Target, the bacterial GntR-family DNA-binding transcriptional regulator YhcF: MEFKDKHSIYIQIADRVCEKILQGIFKEEDKIPSTREMAIELEVNPNTVIRTYEYLEQKEIIYNRRGIGYFIAANARQKVMETLQDPFLENTLPEIFKTILLLEIDFKEVTARFEKFRVEFQNETKKNS

Starting binder, a 122-residue nanobody (VHH): EVQLQASGGGFVQPGGSLRLSCAASGSTFSDYNFGWFRQAPGKEREFVSAIIVGLNGYSYYADSVKGRFTISRDNSKNTVYLQMNSLRAEDTATYYCAPVKLENLTPRGGYWGQGTQVTVSS

Modelled complex:
């Protein structure tokens, strides 16, 4: 069954790793699984994990110690922010603002909905730590 | 080990709506990808929808339900939801939830639970 049309699986795996870094589950200098171990754990083609780790290494989110393995970079959280935050603020958020304005949605309602979401999200994060 | 229980089924008229819930136990719920599957009498179980963990939150839908069904998850309640709108007679089935593999969205493991019956009839 083939459902992939917009995002390759390697980007989805990278996104999962980045989320764990932002949540504090993956900490700087943690050793992460080898590409083979990760492929077994996720039940994916090893080449997909290799491509994932190359992407993350290019973004300086992880690094390799030859003969030892892959590690979370010391500044990984900052690198994840640089990789993901600016494109969200510059590309995604303006389209949302456009829709809010065209639909004449009151910003006070947006704020109220955000506050409800924030509380639920914080409870979710505490359960996972 | 993850224990899953689907609920929220019932009788509804064509064009109506239902919201299914799939409650899970286990401290690692947020690490699993989940899917909804359904089985009508005399037919094989088929894929309905899946939700993948990650910052961007990927969702997938079978063509037959795309635009009518919405999958979501609430990690604070260890629950996956399936909002079903514009229901049709062909949506009549027992609905099941399961954790799924990332690469092909097939179930991880063999336990399906009892499911929840959805019946769409006038």
């Amino acid at each position: 069954m083939e459902f992939k049309d917009k995002h390759s699986i390697y980007i989805q795996i990278a996104d999962r790793v980045c989320e764990k870094i932002l949540q504090g589950i993956f900490k700087e200098e943690d050793k992460i699984p080898s590409t083979r171990e990760m492929a077994i754990e996720l039940e994916v083609n090893p080449n997909t994990v290799i491509r994932t780790y190359e992407y993350l290494e290019q973004k300086e989110i992880i690094y390799n110690r030859r003969g030892i393995g892959y590690f979370i970079a010391a500044n990984a959280r900052q690198k994840v922010m640089e990789t993901l935050q600016d494109p969200f603020l510059e590309n995604t958020l303006p389209e949302i603002f456009k829709t809010i304005l065209l639909l004449e949605i009151d910003f006070k309602e947006v704020t109220a909905r955000f506050e409800k979401f924030r509380v639920e999200f914080q409870n979710e994060t505490k359960k996972n730590s | 080990e993850v224990q899953l229980q689907a609920s929220g089924g019932g009788f509804v008229q064509p064009g109506g709506s239902l919201r299914l819930s799939c409650a899970a136990s286990g401290s690692t719920f947020s690490d699993y990808n989940f899917g909804w599957f359904r089985q009508a009498p005399g037919k094989e179980r088929e894929f309905v929808s899946a939700i993948i963990v990650g910052l961007n939150g990927y969702s997938y839908y079978a063509d037959s339900v795309k635009g009518r069904f919405t999958i979501s998850r609430d990690n604070s309640k260890n629950t996956v939801y399936l909002q079903m709108n514009s229901l049709r007679a062909e949506d009549t089935a027992t609905y099941y939830c399961a954790p799924v593999k990332l690469e092909n969205l097939t179930p991880r493991g063999g336990y399906w639970g009892q499911g929840t019956q959805v019946t769409v009839s006038s």

The site was mostly helical. The nanobody's CDR2 lay along target Gln12, Asp15, Arg16, Glu19 and Leu22, while CDR1 formed a salt bridge with Lys20. CDR3 reached target Phe3, Ile9, Ile13 and the stretch around Glu43, and framework residues touched both ends of the target chain.

Every structure here, and every call on whether binding rose, fell or held, came from computation rather than measurement. Numbering is sequential along each chain and follows no antibody scheme. Each candidate carried one binder mutation and was compared with the reference, the best design so far, which was initially the starting nanobody.

The first candidate, p.Asn104Ser, was predicted to leave the binder about as potent as the reference. Neither asparagine nor serine at this CDR3 position made a steady contact with the target, so shortening the polar side chain apparently cost nothing. Ties were not carried forward, and Asn104 stayed.

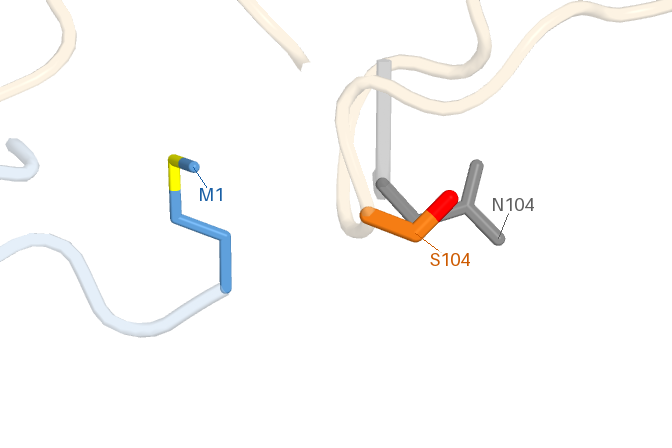
Binder p.Asn104Ser with target Met1; in all close-ups the old side chain is gray, the new one orange and target residues blue. These views use one predicted model apiece and draw its polar contacts as dashes; the discussion ignores those that don't recur across predictions.

In CDR1, p.Asn33Trp weakened predicted binding. Asn33 had no steady target contact to lose, and the tryptophan variant could not be placed with confidence. The large indole may have crowded its surroundings, but the contacts did not settle that.

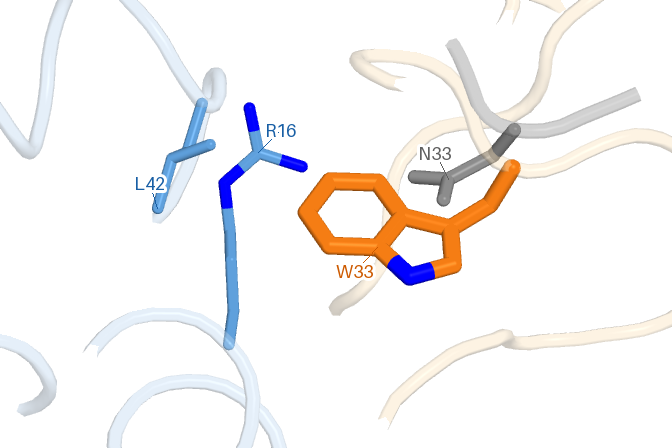
Binder p.Asn33Trp with target Arg16 and Leu42.

There was reason to expect that p.Leu55Tyr made binding weaker. Leu55, in CDR2, had packed against target Asp15, Glu19 and Leu22, whereas tyrosine gave no reliable complex. A rigid phenol ring was plausibly a poor fit for the space that leucine occupied.

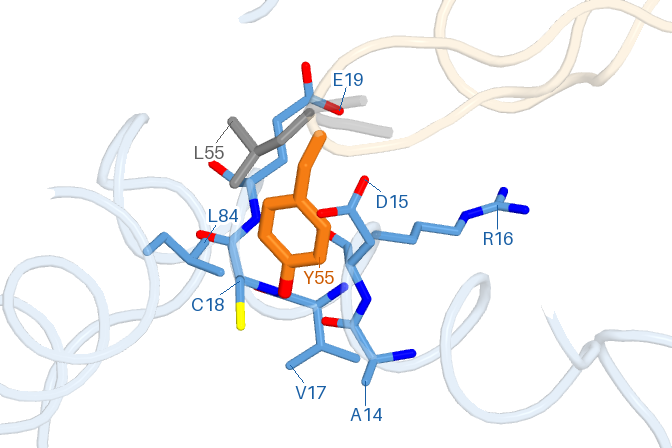
Binder p.Leu55Tyr laid onto the reference pose, with target Ala14 through Glu19 and Leu84.

Next, p.Arg108Asn was flagged as probably looser than the reference. Arg108, in CDR3, had made a salt bridge with target Glu43 and a hydrogen bond to the backbone of Glu41. The variant's placement was uncertain, and a short, neutral asparagine presumably lacked the reach and charge for that job.

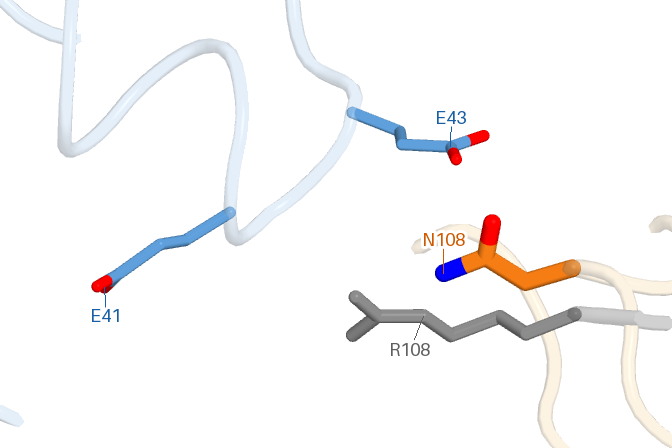
Binder p.Arg108Asn with target Glu41 and Glu43.

Back in CDR2, p.Leu55Phe looked likely to make the binder less potent. No dependable arrangement replaced leucine's packing on target Asp15, Glu19 and Leu22. Phenylalanine is tyrosine without the hydroxyl, so the two results pointed to the ring itself as the difficulty.

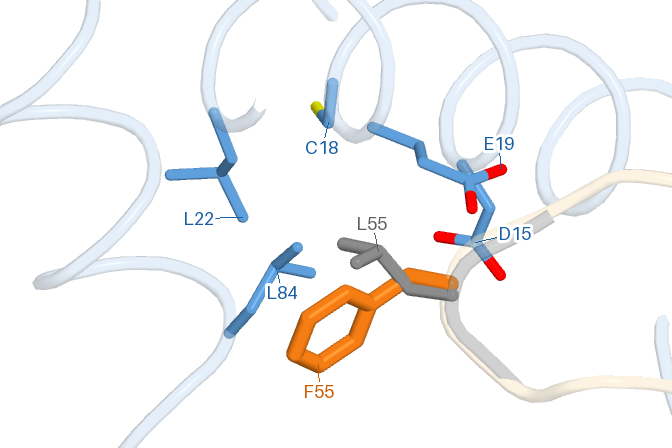
Binder p.Leu55Phe with target Asp15, Cys18, Glu19, Leu22 and Leu84.

The CDR3 mutation p.Leu105Phe had essentially no effect on predicted binding. Leucine packed against target Phe3, and phenylalanine did the same. Either hydrophobic side chain seemed adequate, with no evident bonus for pairing two aromatic rings, and Leu105 was retained.

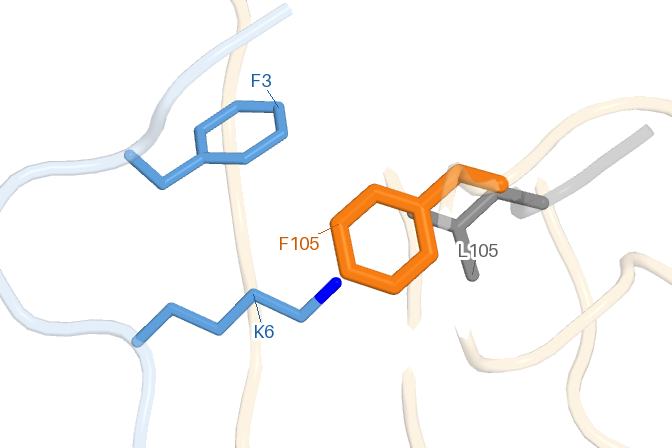
Binder p.Leu105Phe with target Phe3 and Lys6.

With p.Asn33Arg, the expectation was weaker binding. The original asparagine had no lasting hold on the target, and the arginine variant yielded no trustworthy pose. Arginine and tryptophan differ in chemistry but are both large, which suggested limited room at this CDR1 position.

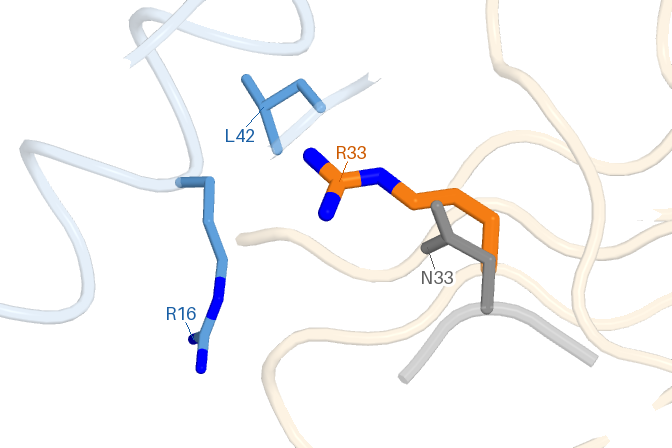
Binder p.Asn33Arg with target Arg16 and Leu42.

The candidate carrying p.Leu55Ile came out as probably tighter than the reference. Isoleucine kept the packing on target Asp15, Glu19 and Leu22, reached Leu84 as well, and formed a backbone-to-backbone hydrogen bond with Asp15. Elsewhere, binder Tyr60 gained packing on target Lys6, and binder Leu102 on target Gln12.

Isoleucine is the same size as leucine but branches closer to the backbone, and that shape may have seated CDR2 better against the helix. This candidate became the reference.

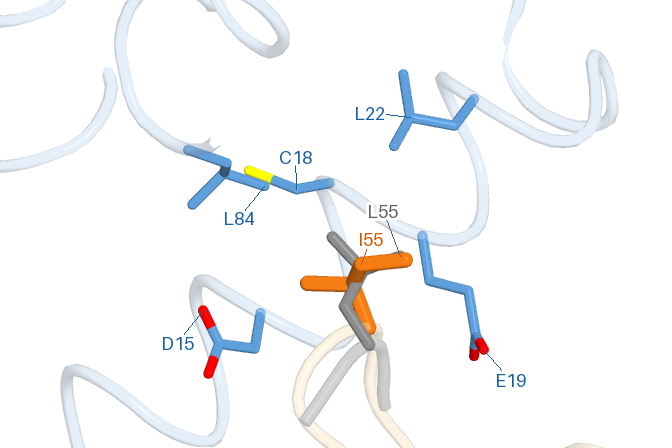
Binder p.Leu55Ile with target Asp15, Cys18, Glu19, Leu22 and Leu84.

On that background, p.Asn104Asp was expected to leave potency about the same. Asn104 only grazed target Met1 in the new reference, and aspartate made no steady contact. A negative charge seemed tolerable this far toward the edge of the interface, but offered no reason to change the reference.

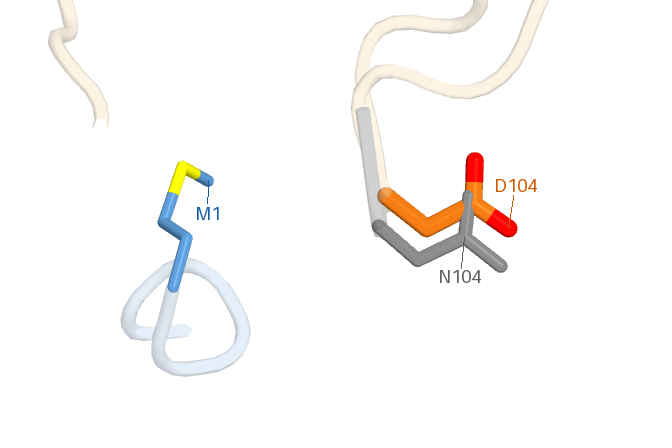
Binder p.Asn104Asp with target Met1.

In CDR2, p.Val53Met reduced computed binding. Valine had packed against target Arg16, while methionine merely brushed Arg16 and Glu19. Binder Ser30 gained a backbone hydrogen bond to Arg16, but that was not enough. The long, flexible methionine probably made a less snug partner for the arginine than compact valine.

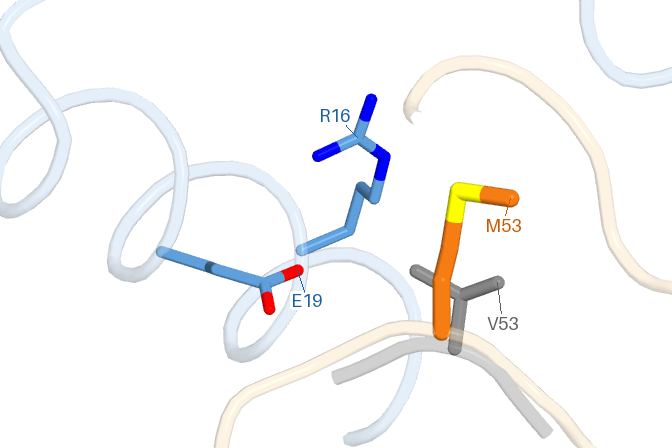
Binder p.Val53Met with target Arg16 and Glu19.

There were grounds to expect that p.Arg108Pro made binding much weaker. Proline could supply neither the salt bridge to target Glu43 nor the hydrogen bond to the Glu41 backbone, and no convincing complex emerged. Asparagine had also removed the charge, but proline additionally restricts the backbone and may have distorted CDR3.

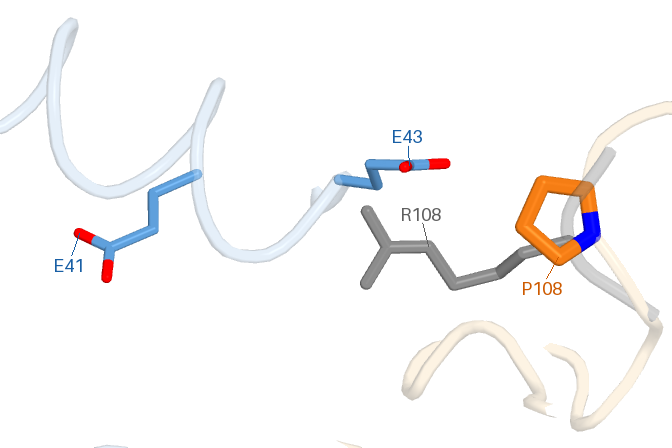
Binder p.Arg108Pro with target Glu41 and Glu43.

The verdict on p.Gly54Val was probably far looser than the reference. Gly54, in CDR2, made only glancing contact with target Asp15, Arg16 and Glu19, and the valine variant had no well-defined pose. Glycine may have been needed to let the loop turn or approach the helix closely, and a branched side chain could hinder both.

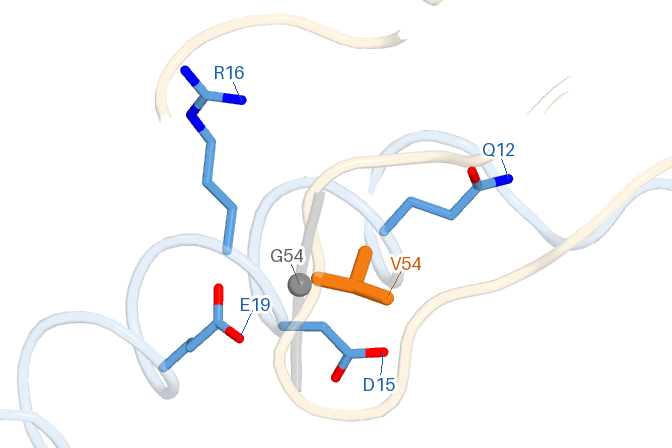
Binder p.Gly54Val laid onto the reference pose, with target Gln12, Asp15, Arg16 and Glu19.

One residue along, p.Ile55His was predicted to render the binder much less potent. Isoleucine had provided a backbone hydrogen bond with target Asp15 and packing on Asp15, Glu19, Leu22 and Leu84. Histidine could not be positioned reliably. Like tyrosine and phenylalanine it brought a flat ring, and its polarity probably suited the target's leucines poorly.

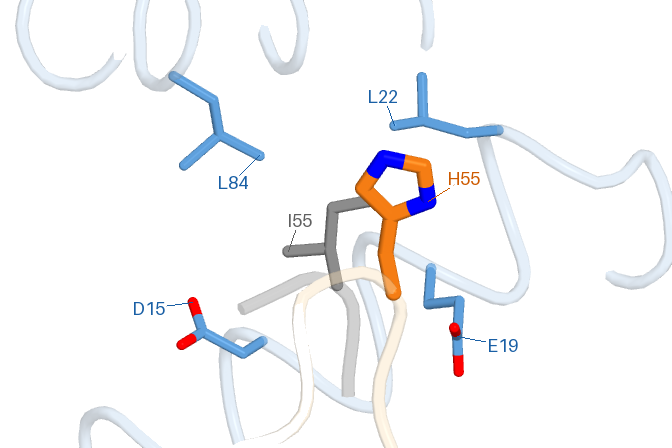
Binder p.Ile55His laid onto the reference pose, with target Asp15, Glu19, Leu22 and Leu84.

In CDR3, p.Asn104Ile sharply weakened modelled binding. The variant gave no credible pose, and losing asparagine's faint touch on target Met1 hardly explained that. Serine and aspartate had both been tolerated, so one inference was that the loop needed a small polar residue here to hold its shape.

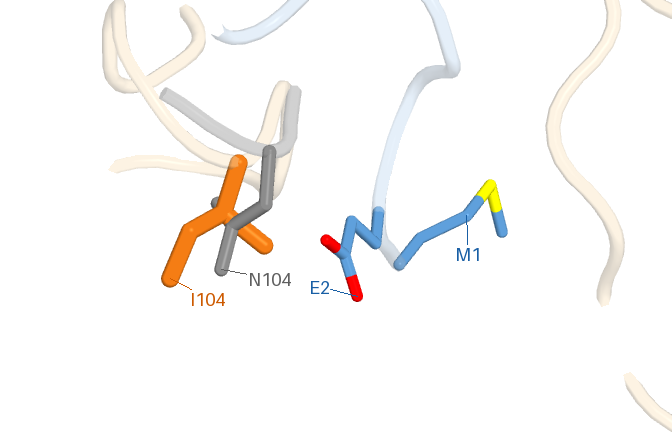
Binder p.Asn104Ile with target Met1 and Glu2.

There was reason to expect weaker binding from p.Val53Ser. Valine's packing on target Arg16 dwindled to a light touch with serine. Binder Asp31 picked up packing on Arg16, but binder Ile55 lost its contact with target Leu22. Taken with the methionine result, this suggested that the position needed a compact hydrophobic side chain.

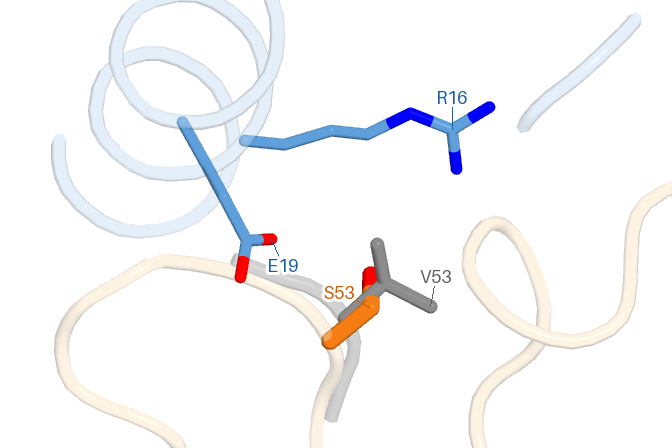
Binder p.Val53Ser with target Arg16 and Glu19.

Then p.Leu105Glu was flagged as probably much looser than the reference. Leucine had rested against target Phe3, and the glutamate variant could not be placed with any certainty. Since phenylalanine had been accepted here, the likely problem was putting a carboxylate where a nonpolar surface had covered the target's ring.

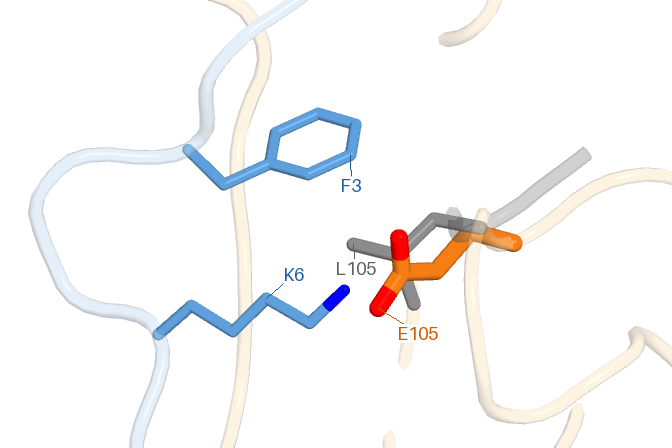
Binder p.Leu105Glu with target Phe3 and Lys6.

In CDR2, p.Tyr58Trp looked likely to make the binder more potent. Tyrosine had packed on target His7 and Gln12 and hydrogen-bonded to Asp15. Tryptophan gave up that bond but packed across His7, Ile11, Gln12 and Asp15, so its broader ring apparently outweighed the lost hydroxyl.

The neighbours adjusted too. Binder Ile55 and Asn56 each gained a backbone hydrogen bond to target Asp15, and Ile55 traded packing on Asp15 and Leu84 for packing on Cys18. This candidate, carrying Ile55 and Trp58, became the reference.

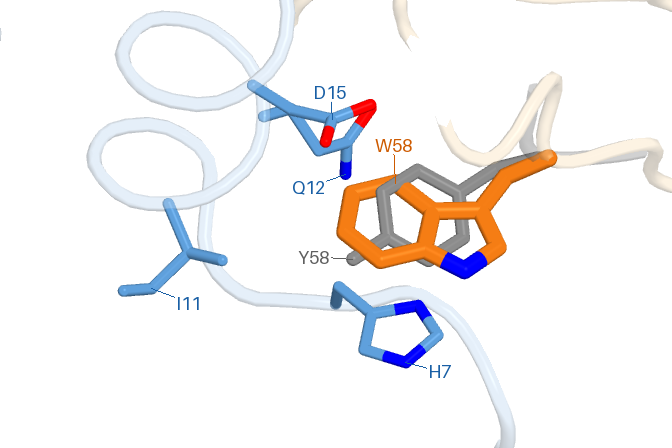
Binder p.Tyr58Trp with target His7, Ile11, Gln12 and Asp15.

In CDR3, p.Leu102Tyr improved predicted binding. Leucine had made a backbone hydrogen bond to target Lys6 and packed on Ile9, Gln12, Ile13 and Val44. Tyrosine kept all of that, extended the packing to Leu42 and hydrogen-bonded to Arg16. A ring with a polar tip plausibly suited a hydrophobic patch bordered by arginine.

Elsewhere, binder Ile52 gained packing on target Gln12 and binder Ile55 regained Leu84. On the other side of the ledger, binder Phe47 lost contact with Met1, Glu103 lost Val44, and Gly54 lost a backbone hydrogen bond to Glu19. Binder Asp74 also came near the like-charged target Glu120. The mutation was kept.

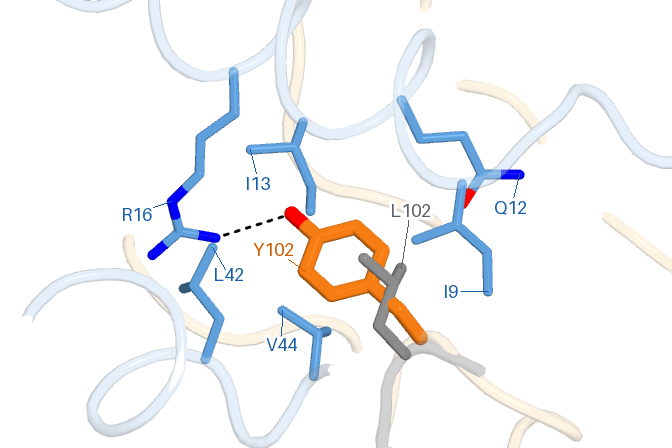
Binder p.Leu102Tyr with target Ile9, Gln12, Ile13, Arg16, Leu42 and Val44.

The best design overall combined p.Leu55Ile, p.Tyr58Trp and p.Leu102Tyr. Its predicted binding was far better than that of the starting nanobody, although the modelled interface was only moderately confident.

Final binder: EVQLQASGGGFVQPGGSLRLSCAASGSTFSDYNFGWFRQAPGKEREFVSAIIVGINGWSYYADSVKGRFTISRDNSKNTVYLQMNSLRAEDTATYYCAPVKYENLTPRGGYWGQGTQVTVSS

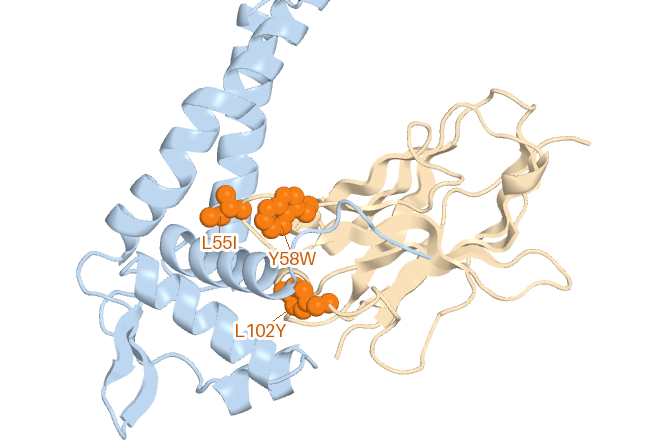
The whole final complex, with the target pale blue, the binder pale orange and side chains that differ from the start as orange spheres.

For this target, the predictions favored close packing along the helix running from Ile9 to Leu22. That meant isoleucine at binder position 55 against target Cys18, Leu22 and Leu84, and tryptophan at 58 across His7, Ile11, Gln12 and Asp15. At 102 they favored tyrosine, which covered target Ile9, Ile13, Leu42 and Val44 while hydrogen-bonding to Arg16.

Around those positions, they favored keeping binder Val53 against target Arg16, glycine at 54, leucine or phenylalanine at 105 against target Phe3, and Arg108 for the target's Glu43 and Glu41 backbone. The salt bridges from binder Asp31 to target Lys20 and from binder Lys101 to target Glu43 were present at both start and finish, but neither residue was varied.

The predictions argued against rings at binder position 55, methionine or serine at 53, a carboxylate at 105, and giving up the arginine at 108. They also disfavored large side chains at 33, valine at 54 and isoleucine at 104, where the original residues made little contact with the target yet could not be replaced freely.